# Shaping a nanobody against a Runella DUF2384 protein

The target is a DUF2384 domain-containing protein from Runella.

Target sequence: MLLTFDDPFLLIEKTREGLTKDDADALAEVYGLTDREMARILNLSERTYHRYKEEARLDVSASDRLLQLKKLLQYGEEVFEDREKFKRWMRRHLRTMYGEAPLALLNTMTGMKIVETALGRIEHSVYI

Starting nanobody, numbered sequentially along its chain: EVQLVESGGGLVQPGGSLRLSCAASGFTISSYSMSWVRQAPGKGLEWIGRISTDGDTKYNPSLQSLVTISRDNSKNTLYLQMNSLRAEDTATYYCARISNGGFGEPDYWGQGTTVTVSS

Computed backbone of the complex, before any changes:
């Protein structure tokens, strides 16, 4: 089993260097995101997203969004302790999100924070 | 086959110094970022620092004044110098190779070397 640790300077360096289209596609495959959904989250048009070749580097803004998305999705999977339950929750229309699905909110950093906060509330409820 | 083998651990008195080694085989150590990580008994992993392919180093701010990471490319070996050791530095110390692709996850780990700091 591989061990993991937190190296915040590495994450900054990866964002500045630029993550790749392959990095985005791999994350999308794990969590069942479509190209349209990923493009929207990265603040790219679908056309622009499709033009990236597999090893092409995303710009700094898209790379940062991809990194933040990865952290959020990993946190959500940890909270639910079940990837498939978490994936279903991400697509549920929730009253606490004004009828929106959590996935629909991820195209802004404000929306990502709202989803993160909702995950935190779920985490505390599990322990109560 | 990629292998990382830590050595140099042992018993040391408080205030002492120790240099750990991580011998790499199956790859060229300067082609990857390399990290040192430790795990105290009953605790989680704590990142110590990293040396990048160009030789730049980054450290955990809480440990920065106590540790130095270096490497010797001719020996394909990574080093961790630790100074002013205290009982709380008792841990198993690991080196890890950082993947060049993806989000920079560690892809290979050593078995670790144990450092015990006691009076």
């Amino acid at each position: 089993m591989l061990l993991t640790f937190d190296d915040p300077f590495l994450l900054i360096e990866k964002t500045r260097e630029g993550l790749t289209k392959d990095d985005a596609d791999a994350l999308a495959e794990v969590y069942g995101l479509t190209d349209r959904e990923m493009a929207r989250i990265l603040n790219l048009s679908e056309r622009t997203y499709h033009r990236y070749k597999e090893e092409a580097r995303l710009d700094v803004s898209a790379s940062d969004r991809l990194l933040q998305l990865k952290k959020l999705l990993q946190y959500g999977e940890e909270v639910f302790e079940d990837r498939e339950k978490f994936k279903r929750w991400m697509r549920r229309h929730l009253r606490t999100m004004y009828g929106e699905a959590p996935l629909a909110l991820l195209n802004t950093m404000t929306g990502m924070k709202i989803v993160e906060t909702a995950l935190g509330r779920i985490e505390h409820s599990v322990y109560i | 086959e990629v292998q990382l083998v830590e050595s140099g651990g042992g018993l040391v008195q408080p205030g002492g110094s120790l240099r750990l080694s991580c011998a790499a085989s199956g790859f060229t150590i300067s082609s990857y970022s390399m990290s040192w990580v430790r795990q105290a008994p009953g605790k989680g992993l704590e990142w110590i620092g990293r040396i990048s392919t160009d030789g730049d180093t980054k450290y955990n701010p809480s440990l920065q004044s106590l540790v130095t990471i270096s490497r010797d490319n001719s020996k394909n070996t990574l080093y961790l110098q630790m100074n002013s050791l205290r009982a709380e530095d008792t841990a198993t110390y690991y080196c890890a190779r950082i993947s060049n692709g993806g989000f920079g996850e560690p892809d290979y780990w050593g078995q670790g070397t144990t450092v015990t700091v006691s009076s």

All structures here, and the outcomes judged from their interfaces, are computed rather than measured.

## Around the target's Phe5 and Asp7

The first design makes the change p.Ser35Arg in the binder's CDR1, where the small serine rests against the target's Phe5. It ranks worse than the start. The variant has no reliably predicted binding position, but a long, charged arginine is probably hard to fit beside that aromatic ring.

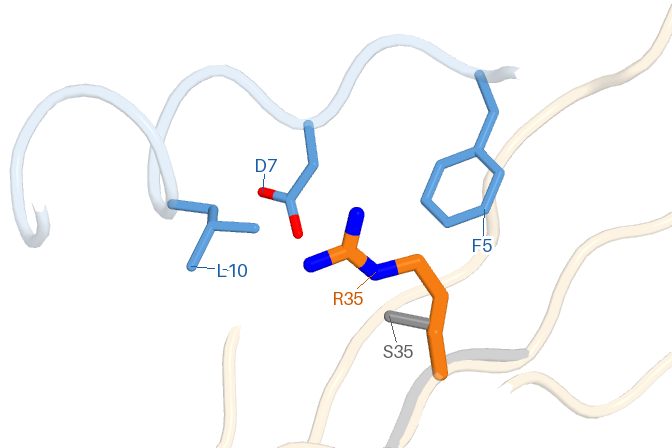
The change p.Ser35Arg is overlaid on the earlier pose, with the old side chain gray, the new one orange, and target Phe5, Asp7 and Leu10 blue. Throughout, dashed lines are the polar contacts of just the one model drawn; the text counts only contacts that most of the models share.

Next comes p.Arg50Ile/p.Lys58Tyr/p.Ile98Met. In CDR2, Arg50 forms salt bridges with the target's Asp7 and Glu13 and touches its Leu10, while Lys58 lies against target Phe9. Ile98, in CDR3, meets target Phe5. The combination is predicted to destabilize the complex, and its placement is uncertain. Losing the salt bridges is a plausible cause, though this design cannot separate the three changes.

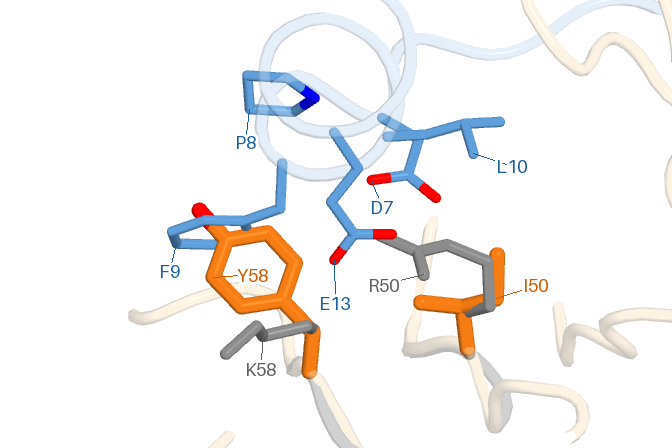
The changes p.Arg50Ile/p.Lys58Tyr are overlaid on the earlier pose near target Asp7, Phe9, Leu10 and Glu13.

## CDR3 and its neighbors

With p.Phe103Asn, an amide replaces a CDR3 ring that nestles among the target's Leu19, Asp23, Leu66, Leu67 and Lys70. This design ranks worse than the start. Its contacts cannot be assigned reliably, but asparagine is likely too small and polar for a leucine-rich pocket.

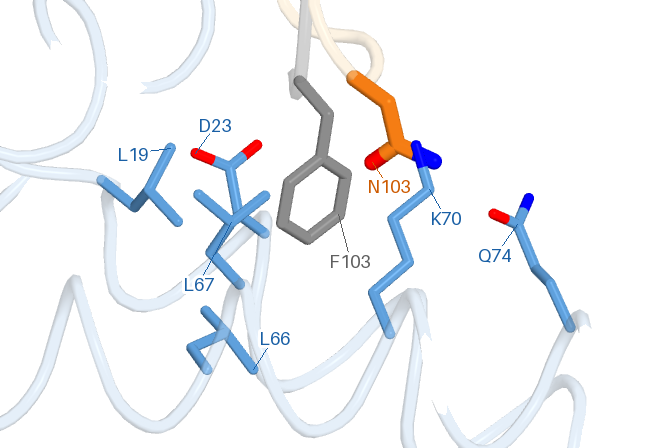
The change p.Phe103Asn is overlaid on the earlier pose among target Leu19, Asp23, Leu66, Leu67 and Lys70.

The change p.Asn100Gln lengthens a CDR3 residue that shares a backbone hydrogen bond with target Lys14. The ranking is essentially unchanged, so the start remains the running best. Glutamine keeps the bond, and binder Leu45 picks up a contact with target Leu2. A bond made through the backbone probably depends little on which amide side chain is present.

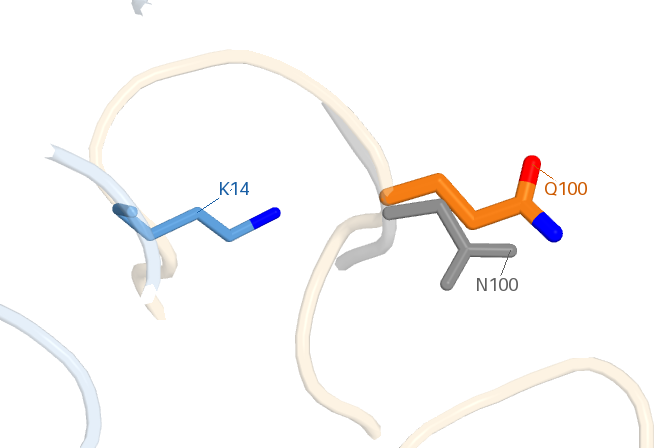
The change p.Asn100Gln is shown beside target Lys14.

Farther along CDR3, p.Pro106Tyr replaces a proline that leans on target Phe5. This design ranks better and becomes the running best. The tyrosine lies against the target's Leu3 and Thr4, and binder Ile98 gains a contact with target Leu10. Meanwhile, the binder's Ser35 and Val37 leave target Phe5, and its Trp47 leaves target Phe9. The broad ring seems to favor a different fit of the target's N-terminal segment, worth more than the contacts given up.

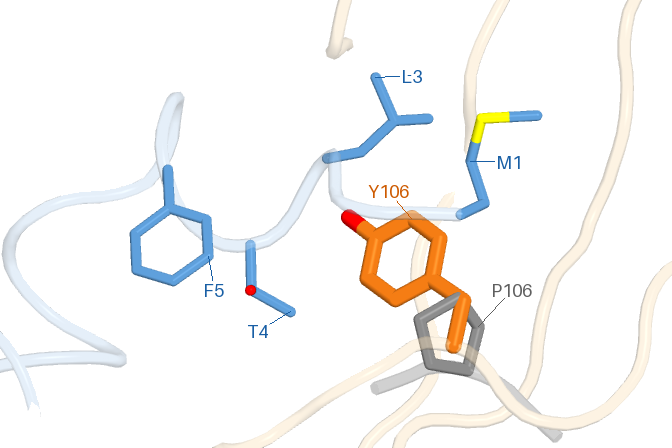
The change p.Pro106Tyr is shown with target Met1, Leu3, Thr4 and Phe5.

On that background comes p.Lys58Tyr/p.Gly104Tyr/p.Tyr106Phe. Binder Lys58 touches target Phe9, Gly104 only grazes the target's Thr4, Leu10 and Lys14, and Tyr106 covers its Leu3 and Thr4. The result ranks far worse, with no dependable binding arrangement. Going from glycine to tyrosine adds the most bulk and could crowd the loop, but the effects are entangled here.

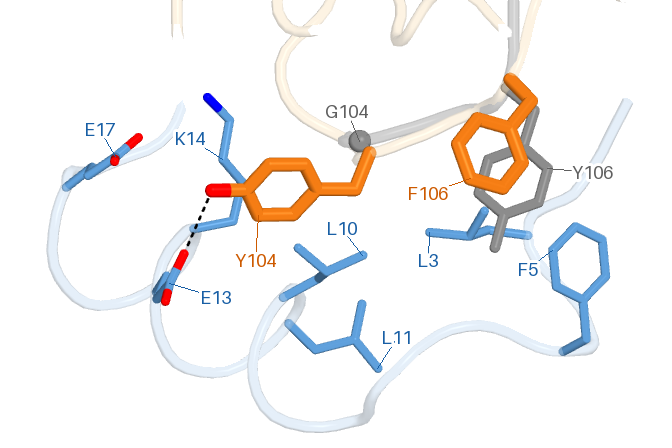
The changes p.Gly104Tyr/p.Tyr106Phe appear with target residues including Leu3, Phe5, Leu10 and Lys14.

The change p.Phe103Trp enlarges the binder's ring in the pocket lined by target Leu19, Leu66 and Leu67. It is predicted to destabilize the complex severely. No trustworthy placement emerges, but since tryptophan is also aromatic and largely hydrophobic, its size or shape is the likely problem.

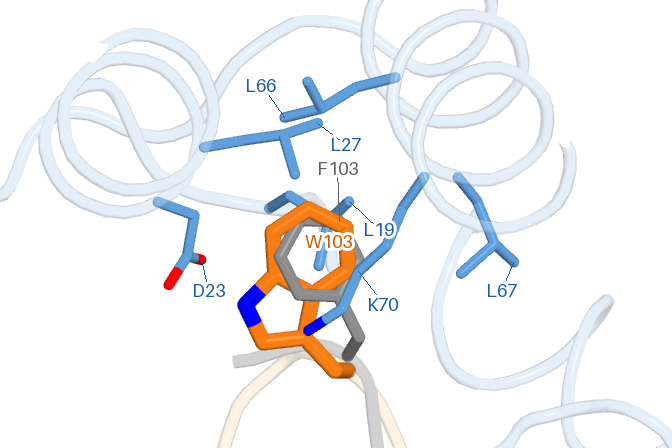
The change p.Phe103Trp is shown with target Leu19, Asp23, Leu27, Leu66, Leu67 and Lys70.

Three CDR3 positions vary in p.Ser99Asn/p.Phe103Leu/p.Glu105Arg. Ser99 has a backbone hydrogen bond with target Lys14, Phe103 fills the leucine pocket, and Glu105 forms a salt bridge with target Lys70. This design ranks far below the running best, and its contacts are unresolved. Arginine may repel the target's lysine while leucine fills less of the pocket, although no single change can be blamed.

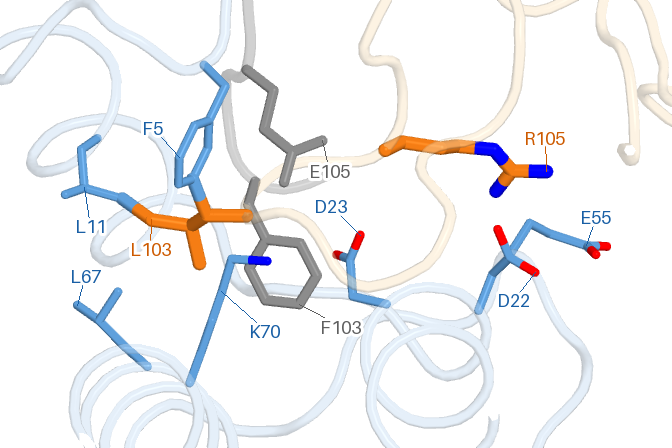
The changes p.Phe103Leu/p.Glu105Arg appear with target residues including Asp23, Leu67 and Lys70.

## The target's Phe9 and Leu10, and the leucine pocket

The next design carries p.Lys58Tyr/p.Ile98Val/p.Tyr106Phe. Beforehand, binder Lys58 meets target Phe9, Ile98 meets target Leu10, and Tyr106 spans target Leu3 and Thr4. Together the changes are predicted to stabilize the complex, and all three enter the running best.

Tyr58 and Val98 keep the same partners, Phe106 retains target Leu3 but not Thr4, and binder Arg50 now also presses against target Asp7. Pairing tyrosine with the target's Phe9 ring may help, though its contribution is not isolated. Because p.Lys58Tyr and p.Tyr106Phe are tolerated here, p.Gly104Tyr becomes the main suspect in the earlier design that shares them.

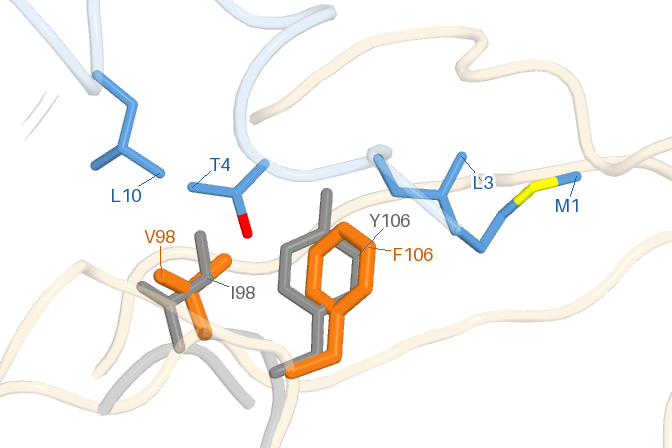
The changes p.Ile98Val/p.Tyr106Phe are shown with target Met1, Leu3, Thr4 and Leu10.

Now p.Arg50Ile is made alone. The binder's arginine lies against target Asp7 and Leu10 and pairs its charge with target Asp7 and Glu13. The design ranks far worse and finds no convincing position on the target. Isoleucine might suit the nearby leucine, but it offers nothing to the acidic side chains, which suggests that the salt bridges anchor this region.

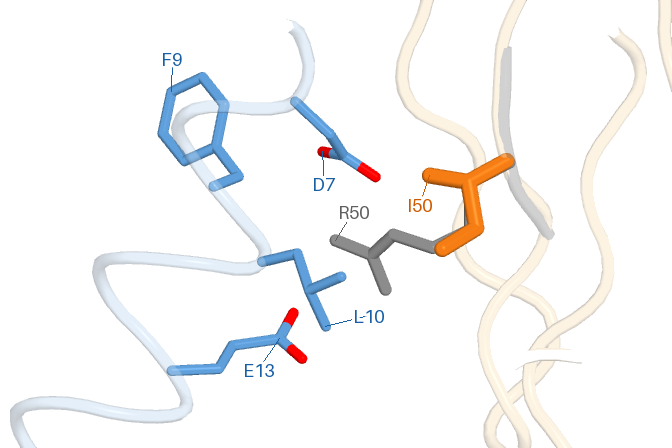
The change p.Arg50Ile is overlaid on the earlier pose near target Asp7, Phe9, Leu10 and Glu13.

In p.Phe103Pro, proline takes the place of the binder ring that reaches target Leu19, Asp23, Leu66, Leu67 and Lys70. A large destabilization of the complex is predicted, with no reliable geometry to inspect. Proline probably cannot reach as deep, and its constrained backbone may also distort CDR3.

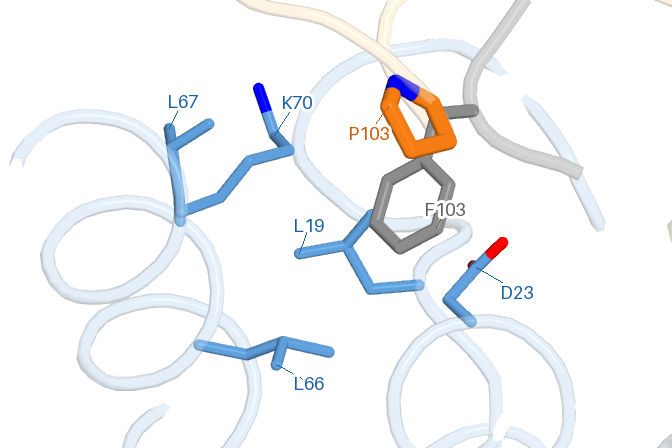
The change p.Phe103Pro is shown with target Leu19, Asp23, Leu66, Leu67 and Lys70.

The change p.Val98Phe puts a ring where the binder's valine touches target Leu10. It ranks far worse than the running best. The placement is uncertain, but a space that accepts valine or isoleucine may be too tight for a rigid phenyl group.

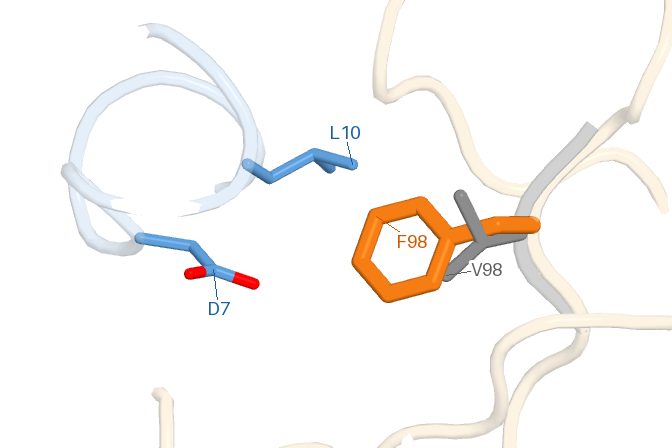
The change p.Val98Phe is overlaid on the earlier pose beside target Asp7 and Leu10.

## Along CDR3, from Gly101 to position 106

With p.Gly101Ile, a branched side chain replaces a binder glycine that only brushes target Lys14. The two designs rank about equally, and the running best keeps glycine. Isoleucine makes the same glancing contact, so its extra surface probably goes unused.

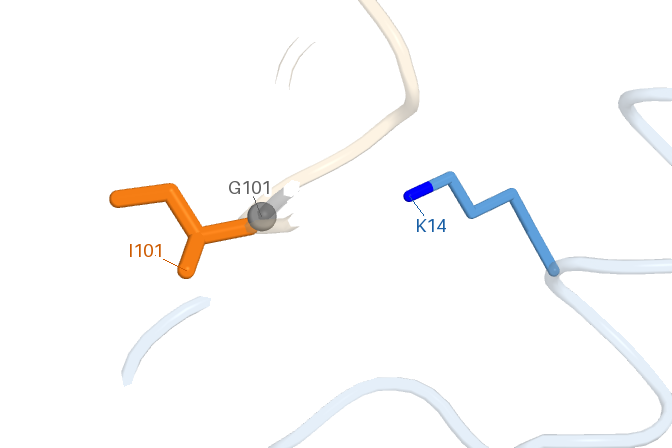
The change p.Gly101Ile is shown beside target Lys14.

The change p.Phe106Tyr returns a hydroxyl to the binder ring resting on target Leu3. This design ranks better and takes over as the running best. Tyrosine contacts the same leucine, so the contacts do not explain the gain. The design differs from the earlier Tyr106 running best only by p.Lys58Tyr/p.Ile98Val, which indicates that those two changes help as a pair.

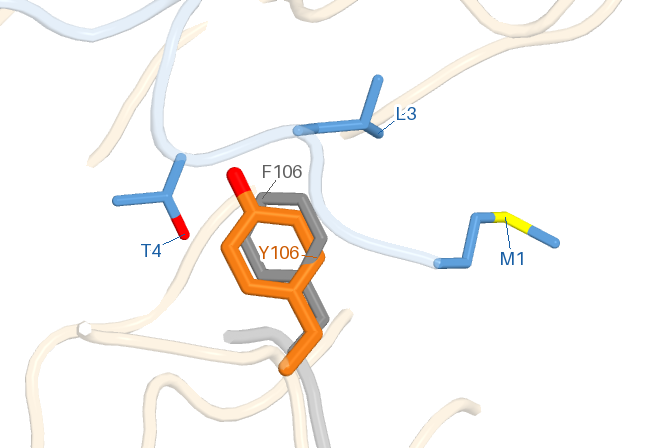
The change p.Phe106Tyr is shown with target Met1, Leu3 and Thr4.

Next, p.Gly104His alters a binder glycine that now shares a backbone hydrogen bond with target Thr4. The change is predicted to destabilize the complex. Histidine settles against target Leu10 and Lys14, but the Thr4 bond disappears, as do the backbone hydrogen bonds linking binder Ser99 and Asn100 to target Lys14. Making room for a side chain seems to shift the loop at a cost that the new packing does not repay.

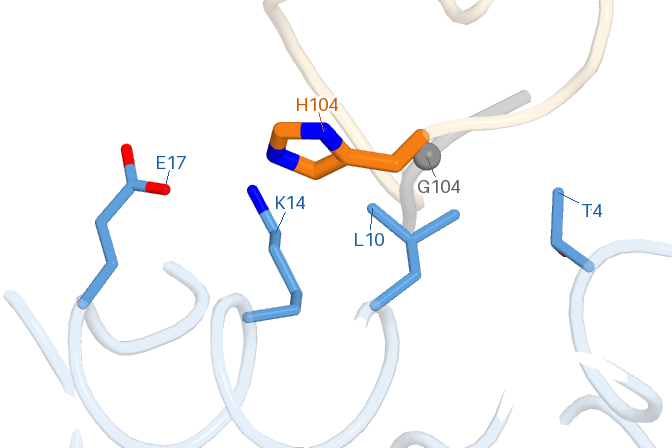
The change p.Gly104His is shown with target Thr4, Leu10, Lys14 and Glu17.

On its own, p.Phe103Leu puts an aliphatic side chain where the binder's ring meets target Leu19, Asp23, Leu66, Leu67 and Lys70. It ranks worse. Leucine still reaches the target's Leu19, Leu67 and Lys70 but loses its Asp23 and Leu66. The chemistry appears suitable, but the smaller side chain likely leaves part of the pocket empty.

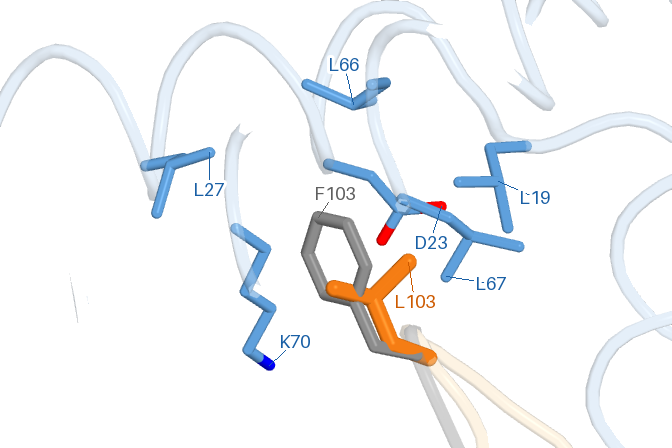
The change p.Phe103Leu is shown with target Leu19, Asp23, Leu27, Leu66, Leu67 and Lys70.

The change p.Phe103Arg swaps the same ring, set among the target's leucines, Asp23 and Lys70, for a positive charge. The design ranks far worse, and no clear binding arrangement is predicted. Arginine could in principle pair with target Asp23, but burying its charge among leucines and near a lysine probably costs more.

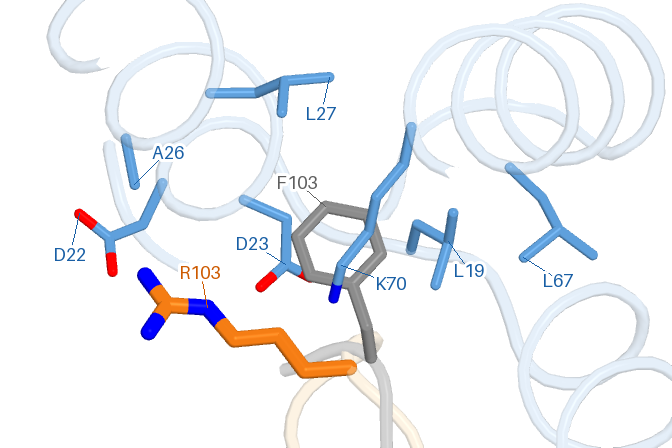
The change p.Phe103Arg appears with target residues including Leu19, Asp23, Leu67 and Lys70.

## What this target wants from a binder

The best design overall carries p.Lys58Tyr/p.Ile98Val/p.Pro106Tyr. It ranks far better than the start, and its interface is predicted with moderate confidence.

Final sequence: EVQLVESGGGLVQPGGSLRLSCAASGFTISSYSMSWVRQAPGKGLEWIGRISTDGDTYYNPSLQSLVTISRDNSKNTLYLQMNSLRAEDTATYYCARVSNGGFGEYDYWGQGTTVTVSS

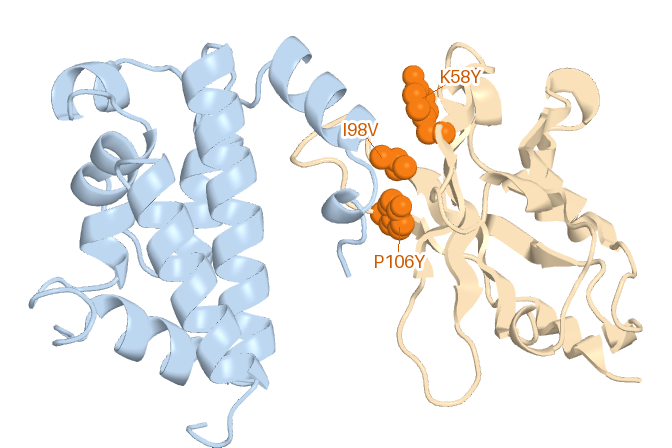
The whole final complex is shown with the target pale blue, the binder pale orange, and the side chains that differ from the start as orange spheres.

The predictions favor two anchors on the binder. Arg50 supplies a long, positive side chain for the target's Asp7 and Glu13. Phe103 fills the pocket around target Leu19, Leu66 and Leu67, where it outranks asparagine, tryptophan, proline, leucine and arginine.

Around these anchors, the predictions prefer tyrosine at binder position 106, against target Leu3, over proline or phenylalanine. They also favor, as a pair, an aromatic Tyr58 on target Phe9 and a compact Val98 on target Leu10. Glycine at binder position 104 appears to let CDR3 keep its backbone hydrogen bonds with target Thr4 and Lys14.

The best design also has binder Glu105 paired with target Lys70, framework Trp47 against target Asp6 and Asp7, and framework Val37, Leu45 and Trp109 around target Leu3, though none of these is varied alone. Binder positions 100 and 101 each accept the one alternative tried, without clear benefit.

The predictions argue against arginine at binder position 35, bulky rings at 98 or 104, losing the charge at 50, and departing from phenylalanine's size and hydrophobic character at 103.